Target, an AvrD family protein from Sphingobacterium: MEKYCTEIDSYLGNGDFRYFSQGFKQFEFDLHTVRLTEDGFTASIAASYKGPGRPRRENPHLGSMEYSAIALYLAEVHMVKISRLTRSELSRAFPRDIQVKINKEITIATNTEEICVECHQLSSKLTLDSLNGRLTVLVIKIERTTCRITLDHPGPSQVKLRENAWPIEDGTMYSRFYRDRDTEISRIEIDEIQEQISCTVKVTHSLFQELNGLGTSFDHIILTDLIGTTGQLMQVLLFRLLKTEREKFPNIWLRSMDIKFERPEKRENYRAKVNLSDRKMLKMGDHTYHSFSVISKIGNMDARFNVCHKIAYL

Starting binder, a 68-residue minibinder: MTPEEKQEALEEIERQKDQANADFWNALLQAGKDNAGASVAEDHKKLDVIWAALDAIMDKLDKEEGAL

Predicted complex (target, then binder):
Amino acid sequence: MEKYCTEIDSYLGNGDFRYFSQGFKQFEFDLHTVRLTEDGFTASIAASYKGPGRPRRENPHLGSMEYSAIALYLAEVHMVKISRLTRSELSRAFPRDIQVKINKEITIATNTEEICVECHQLSSKLTLDSLNGRLTVLVIKIERTTCRITLDHPGPSQVKLRENAWPIEDGTMYSRFYRDRDTEISRIEIDEIQEQISCTVKVTHSLFQELNGLGTSFDHIILTDLIGTTGQLMQVLLFRLLKTEREKFPNIWLRSMDIKFERPEKRENYRAKVNLSDRKMLKMGDHTYHSFSVISKIGNMDARFNVCHKIAYL
Amino acid sequence: MTPEEKQEALEEIERQKDQANADFWNALLQAGKDNAGASVAEDHKKLDVIWAALDAIMDKLDKEEGAL
Repeated sequence: MEKYCTEIDSYLGNGDFRYFSQGFKQFEFDLHTVRLTEDGFTASIAASYKGPGRPRRENPHLGSMEYSAIALYLAEVHMVKISRLTRSELSRAFPRDIQVKINKEITIATNTEEICVECHQLSSKLTLDSLNGRLTVLVIKIERTTCRITLDHPGPSQVKLRENAWPIEDGTMYSRFYRDRDTEISRIEIDEIQEQISCTVKVTHSLFQELNGLGTSFDHIILTDLIGTTGQLMQVLLFRLLKTEREKFPNIWLRSMDIKFERPEKRENYRAKVNLSDRKMLKMGDHTYHSFSVISKIGNMDARFNVCHKIAYL
Repeated sequence: MTPEEKQEALEEIERQKDQANADFWNALLQAGKDNAGASVAEDHKKLDVIWAALDAIMDKLDKEEGAL
């Protein structure tokens, strides 16, 4: 794959070394030990990190990209194996909302970390509020982290569901293909007084093969594109407001996220608007943390991320 | 407080967090069983209440941990 440098690199440095640009693509996960139940399943995720190893660096940890992708992949599995959606029906489904609340850091201590997961269908209802006719609410557990996803989807079809099944191991949007996507961020506008940043976003991806999984019939911006774009814009804005640089800044930790997606909409370019809100200082023992919310609107998606970072000696 | 006492307190906080998470998950599963026929909006409201209770417990435990 050819390396692509976006205009945002002028603010943040080389995208090849940044989590929200290319670094998240070094995380992989494989589902195994699936045990079906009436309304859900339990399983294990083998999470791995294939990026550069550094002898004295902290172990990599799961971030917003991995939690979102794992949760949505579990939703894909549930909808195929339990709800018995066809490939076509799943390709037309989209997450109306996702909430994730992170209650404990998950690190990859060696090459691979085993993560216990569970998916449970809380409800599934025909409704005029759905674009596809049905809303299904899934609740998901990734170790101590809890998630909710509401899927807008057709079906399932009454016709011979076994004949419509397809093997998930061939790869899906959230098991694999989200990592083949890139965003180009341009026309960055910063308003320090309103603590707001905006830009134009163009999404590209490799078309090596037929795409499978959730939402693949739409050619539109997806939740992981929003997360990556929002993370980069938040960093540009935050470093400007705190008058610091990326290399000097501590890790920013995600505590929760809430993403709503009204409807898929294909555009050549999307406008993105991101602002910070509710900034405060929190004392936790001997440490002080800067806590805030990141509010993002890109396409027909609205998101809130609650994050914090340790105060450096500045 | 001795280092041993601090470590025991930290371990007790972790046990309480694990218990709160387990209680939350069980409440969530029970809500699904009790809420047949409710609208999606009502499912979300019931889940929001259950989740807020977990958040309150976790916030309390985080503050206790930070005070050690």

The site lay across the target's strands and adjoining loops, where nonpolar L135 and V139 sat among basic residues, including K101, K125, R144 and R148. The binder met it with two helices joined by a loop. All structures and binding effects were computed rather than measured, and may be mistaken.

## Variant 1: E14R and M58A

In the starting design, the first reference, binder E14 in helix 1 formed a salt bridge with target R144, and M58 in helix 2 grazed target N103 and R144. With E14R and M58A, predicted binding moved sharply downward. No reliable binding arrangement emerged. Repulsion between the new arginine and R144 was plausible, but could not be separated from the loss of methionine.

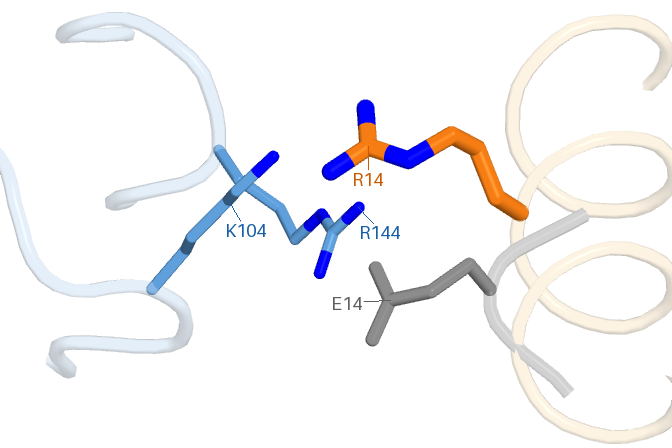
E14R laid onto the reference pose near target K104 and R144, with the old side chain gray, the new one orange and target residues blue. Throughout, dashed lines are the polar contacts of just the one model drawn; the description keeps to bonds found in a majority of the models.

## Variant 2: D43L and H44Q

In helix 2, D43 hydrogen-bonded to target S123 and paired with K125, while binder H44 lay against target R148 and hydrogen-bonded to T150. Together, D43L and H44Q were predicted to strengthen binding greatly, and this variant became the reference.

L43 settled against target L122 and V137, and Q44 hydrogen-bonded to both R148 and T150. Elsewhere, the binder's A36 backbone bonded to target K125, while W25 lost its hydrogen bond to target E118. Covering a nonpolar patch and fitting an amide to polar neighbours may both have helped.

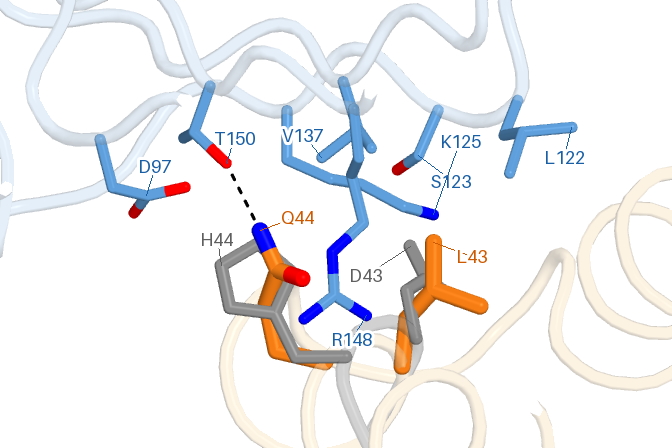
D43L and H44Q with target L122, S123, K125, V137, R148 and T150.

## Variant 3: N21D and D59T

N21 in helix 1 hydrogen-bonded to target N103 and touched R144; D59 in helix 2 paired with target R255. The predicted consequence of N21D and D59T was preserved binding, and the reference was kept. D21 retained those contacts and added a salt bridge to target K141, whereas T59 had no stable partner. The gained and lost charge pairs may have offset each other.

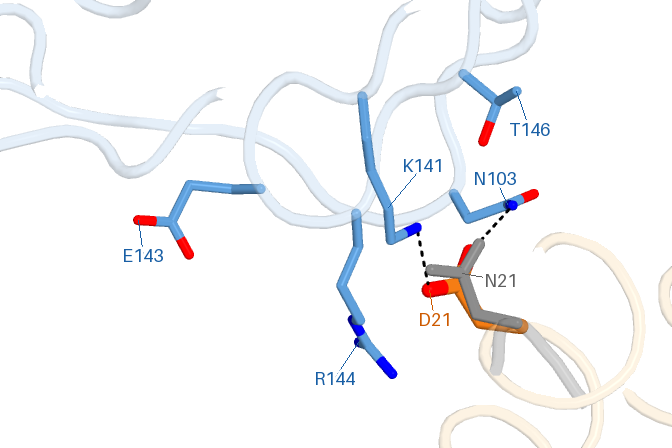
N21D with target N103, K141 and R144.

## Variant 4: A38W and M58Q

Binder loop residue A38 lightly contacted target K125, and M58 rested on target N103. Introducing A38W and M58Q greatly lowered predicted affinity, so neither was retained. The binder could not be placed with confidence. A bulky loop residue or a more polar position 58 might have disturbed its shape, although the contacts did not establish a cause.

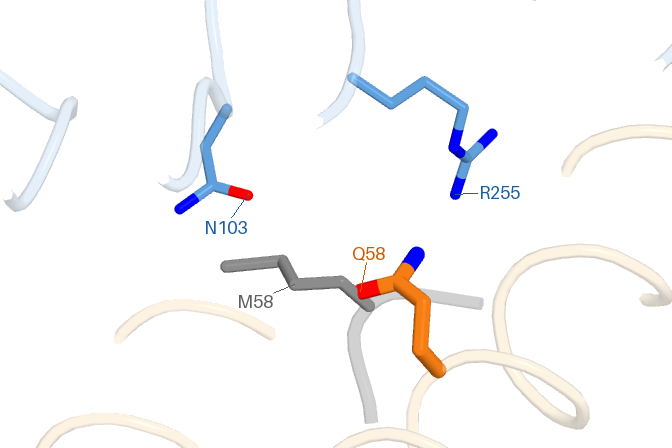
M58Q laid onto the reference pose, with target N103 and R255.

## Variant 5: Q44Y and M58S

Binder Q44 hydrogen-bonded to target R148 and T150, and M58 touched target N103. For Q44Y with M58S, the direction of modelled binding was steeply downward, and the reference stood. No dependable complex was obtained. Tyrosine may have been too large for the glutamine's position. However, this was also the third large loss involving M58, suggesting a role for methionine that no variant isolated.

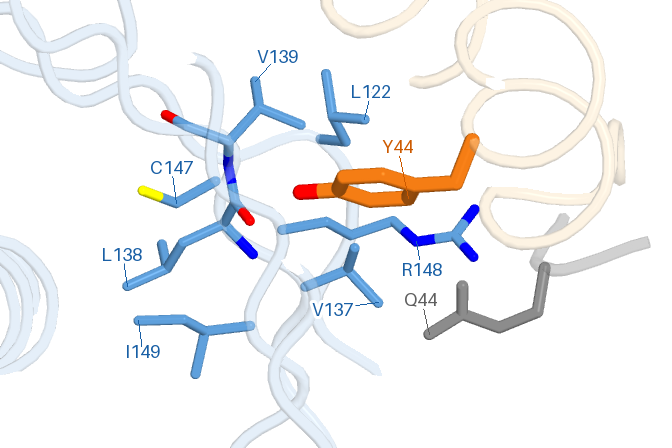
Q44Y laid onto the reference pose, with target L122, V137, V139 and R148.

## Variant 6: N21W and L47I

Binder N21 contacted target N103 and R144, while L47 in helix 2 lay against target L122 and R148. N21W and L47I were predicted to leave binding about unchanged and were not adopted.

W21 lay along target K101, I102 and N103, and I47 kept only R148. Binder F24 and W25 gained contacts, but the E14 salt bridge and Q44's hydrogen bond to R148 disappeared. Added packing apparently balanced lost polar interactions.

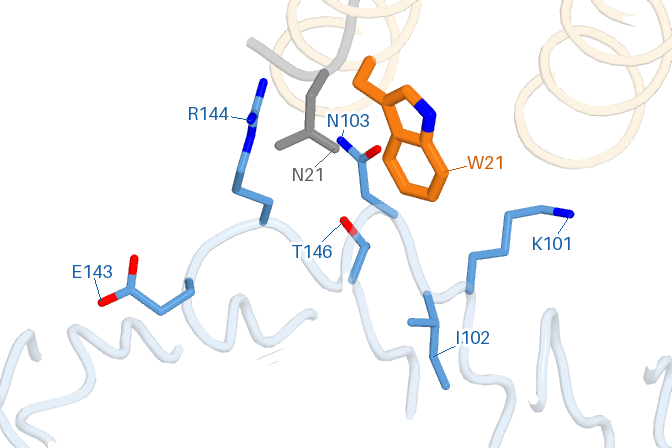
N21W with target K101, I102, N103 and R144.

## Variant 7: L29M and G37R

L29 in helix 1 rested against target H120, and G37 in the binder loop skimmed target K125. The computed consequence of L29M and G37R was much weaker binding, leaving the reference in place. The variant had no trustworthy placement. Arginine may have strained a turn suited to glycine or been repelled by K125, though L29M could also have contributed.

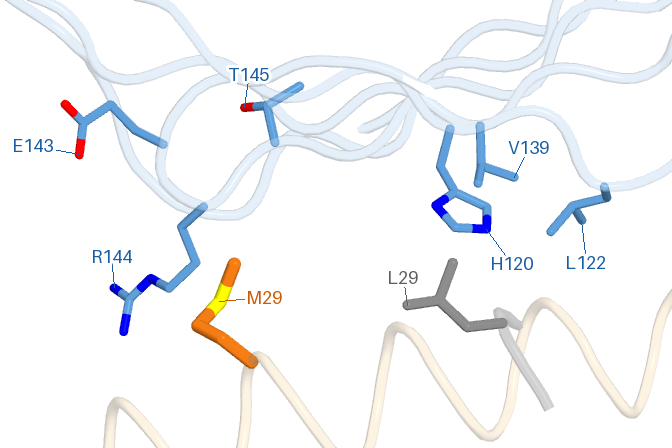
L29M laid onto the reference pose, with target H120, L122 and V139.

## Variant 8: N21Y and L47W

In the reference, binder N21 met target N103 and R144, and L47 met target L122 and R148. Introducing N21Y and L47W lowered expected affinity substantially, and both were set aside.

Y21 touched target K141 and R144 and hydrogen-bonded to T146, while W47 contacted target V139 and R148. Binder W25 lost target E118, Q44 lost its bond to R148, and binder L54 lost target K101. Because position 21 had accommodated tryptophan, crowding at 47 seemed the likelier cause, without excluding tyrosine.

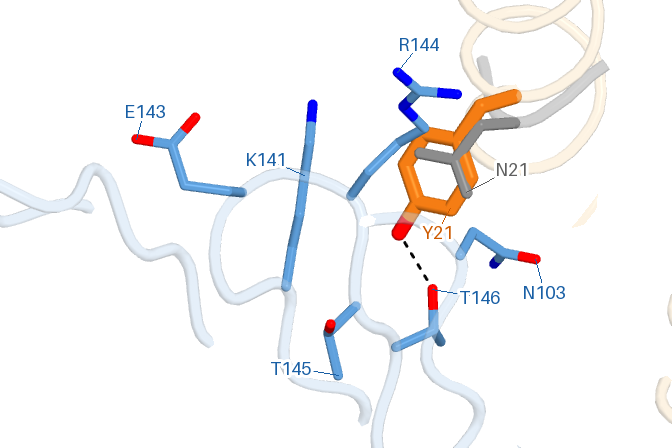
N21Y with target N103, K141, R144 and T146.

## Variant 9: D18V and L54D

D18 in helix 1 formed a salt bridge with target R144, and L54 in helix 2 leaned on target K101. With D18V and L54D, predicted binding moved upward, and this variant became the reference.

D54 formed a salt bridge with K101, whereas V18 scarcely reached R144. Binder N21 gained a hydrogen bond to target K141, and K17 gained a backbone hydrogen bond with target N103. These gains probably outweighed the lost R144 pairing, although neither replacement was tested alone.

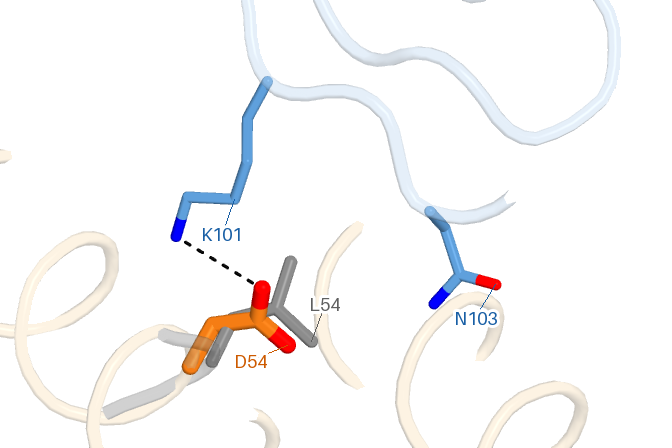
L54D with target K101 and N103.

## Variant 10: V18M and Q44N

Binder V18 only brushed target R144, while Q44 hydrogen-bonded to target R148 and T150. V18M and Q44N were predicted to leave binding essentially unchanged, so the reference remained. M18 made fuller contact with R144, and N44 reproduced the glutamine's hydrogen bonds. The amide group appeared to matter more than side-chain length.

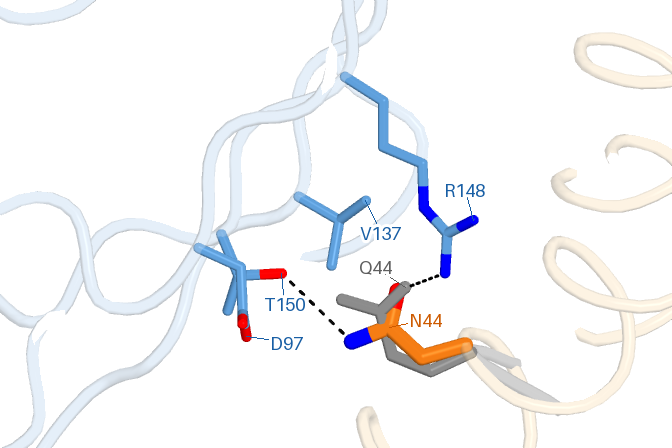
Q44N with target D97, V137, R148 and T150.

## Variant 11: V18E and Q44N

The same binder positions were changed again: V18 at the margin of target R144, and Q44 bonded to R148 and T150. The expected consequence of V18E and Q44N was preserved binding, with no change of reference. N44 again kept the hydrogen bonds. E18 lay against R144 without forming a salt bridge, perhaps explaining why restoring negative charge brought no evident benefit.

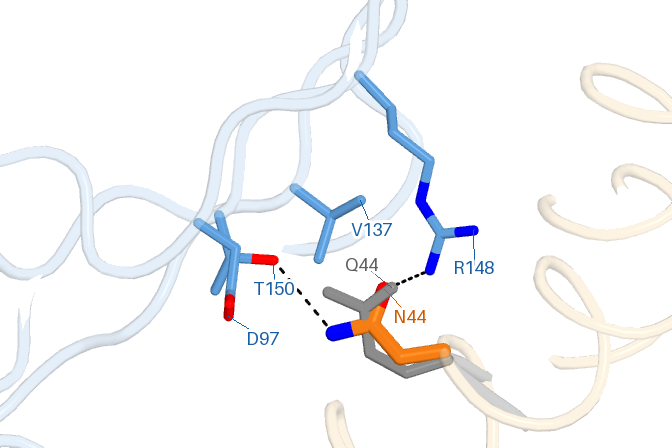
Q44N beside target R148 and T150, with D97 and V137 also drawn.

## Variant 12: E14K and G37Y

Binder E14 paired with target R144, and G37 made marginal contact with target K125. Introducing E14K and G37Y sharply lowered modelled affinity, and neither was carried forward. No credible bound arrangement was found. The result echoed variants 1 and 7 and was consistent with charge repulsion at 14, a need for glycine at 37, or both.

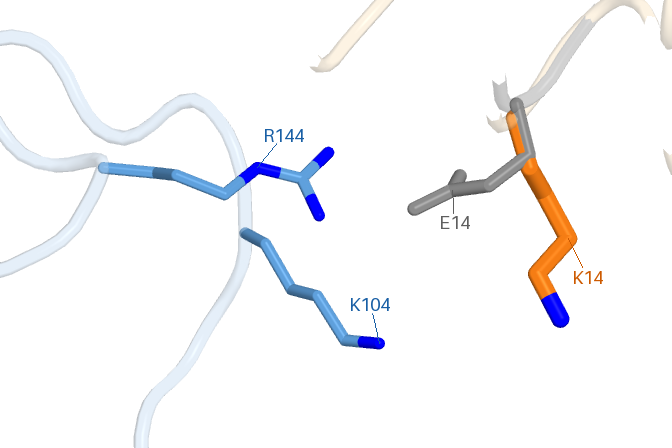
E14K laid onto the reference pose, with target K104 and R144.

## Variant 13: D62L and E65R

Near the end of helix 2, D62 formed a salt bridge with target R255, and E65 grazed target M284 and G285. With D62L and E65R, predicted binding showed no clear shift, and the reference held. Both new side chains rested on M284. Binder K17 hydrogen-bonded to the target N103 backbone but approached the like-charged R144. New packing may have compensated for less favorable electrostatics.

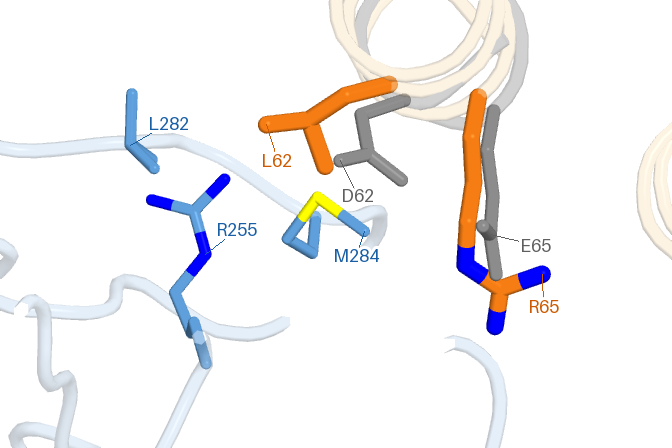
D62L and E65R with target R255, L282 and M284.

## Variant 14: A36M and L47V

The binder's A36 backbone hydrogen-bonded to target K125, and L47 touched target L122 and R148. A36M and L47V were predicted to leave binding much the same and were not kept. M36 preserved the backbone bond, while V47 reached only R148. Binder V40 lost target V137, and Q44 lost its backbone hydrogen bond with R148, suggesting that these contacts were dispensable here.

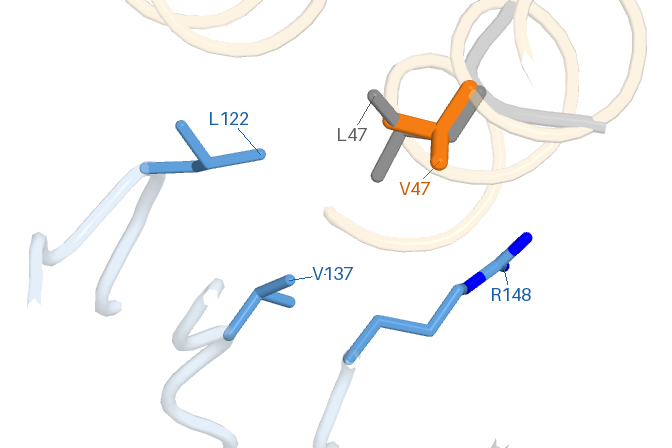
L47V with target L122, V137 and R148.

## Variant 15: V18A and A36P

Binder V18 hardly contacted target R144, and A36 bonded through its backbone to target K125. Introducing V18A and A36P maintained predicted affinity without displacing the reference. A18 remained peripheral, and P36 kept the bond, presumably because it required only the backbone carbonyl.

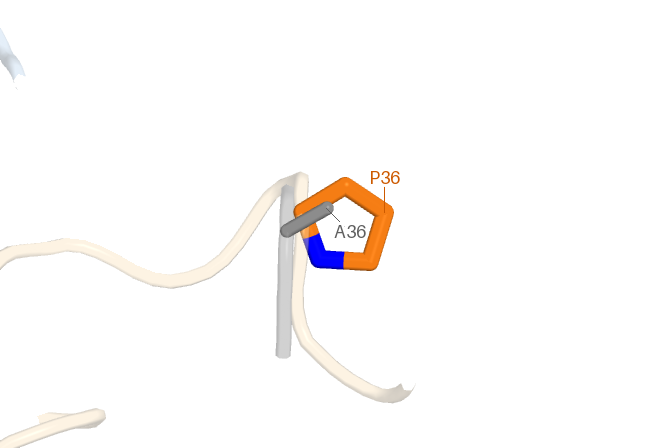
A36P, with no target residue close enough to be drawn.

## Final design and target preferences

The best design was variant 9, which carried D18V, D43L, H44Q and L54D and was predicted to bind far better than the start.

Final sequence: MTPEEKQEALEEIERQKVQANADFWNALLQAGKDNAGASVAELQKKLDVIWAADDAIMDKLDKEEGAL

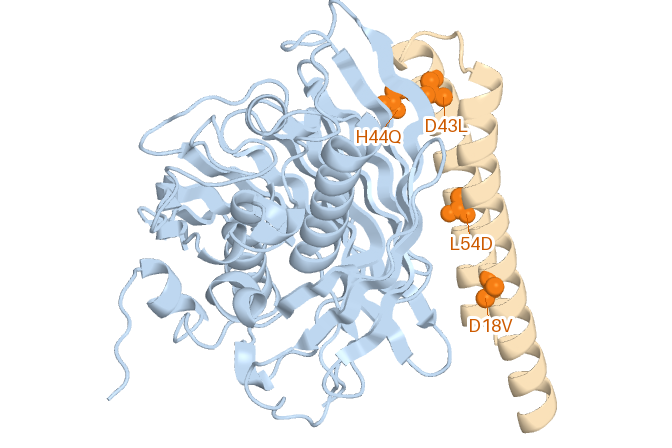
The final complex, with the target pale blue, the binder pale orange and side chains that differ from the start as orange spheres.

The predictions favored nonpolar coverage of the target's strands, bordered by partners for its basic residues. Binder F24, W25, L28, L29, V40 and W51 supplied much of the packing, although only L29 was varied. The largest gain combined leucine at 43, against target L122 and V137, with an amide at 44 for target R148 and T150. Acidic binder residues paired with the target's charges: E14 with R144, D48 with R148, and D54 and D55 with K101.

Binder position 47 suited leucine, isoleucine or valine, while 18, 21 and 36 tolerated varied side chains. The predictions argued against positive charge at 14, large aromatics at 38, 44 or 47, and replacing G37 or M58. L29M and N21Y also accompanied large losses. Each caution rested on paired replacements, so individual responsibility remained uncertain.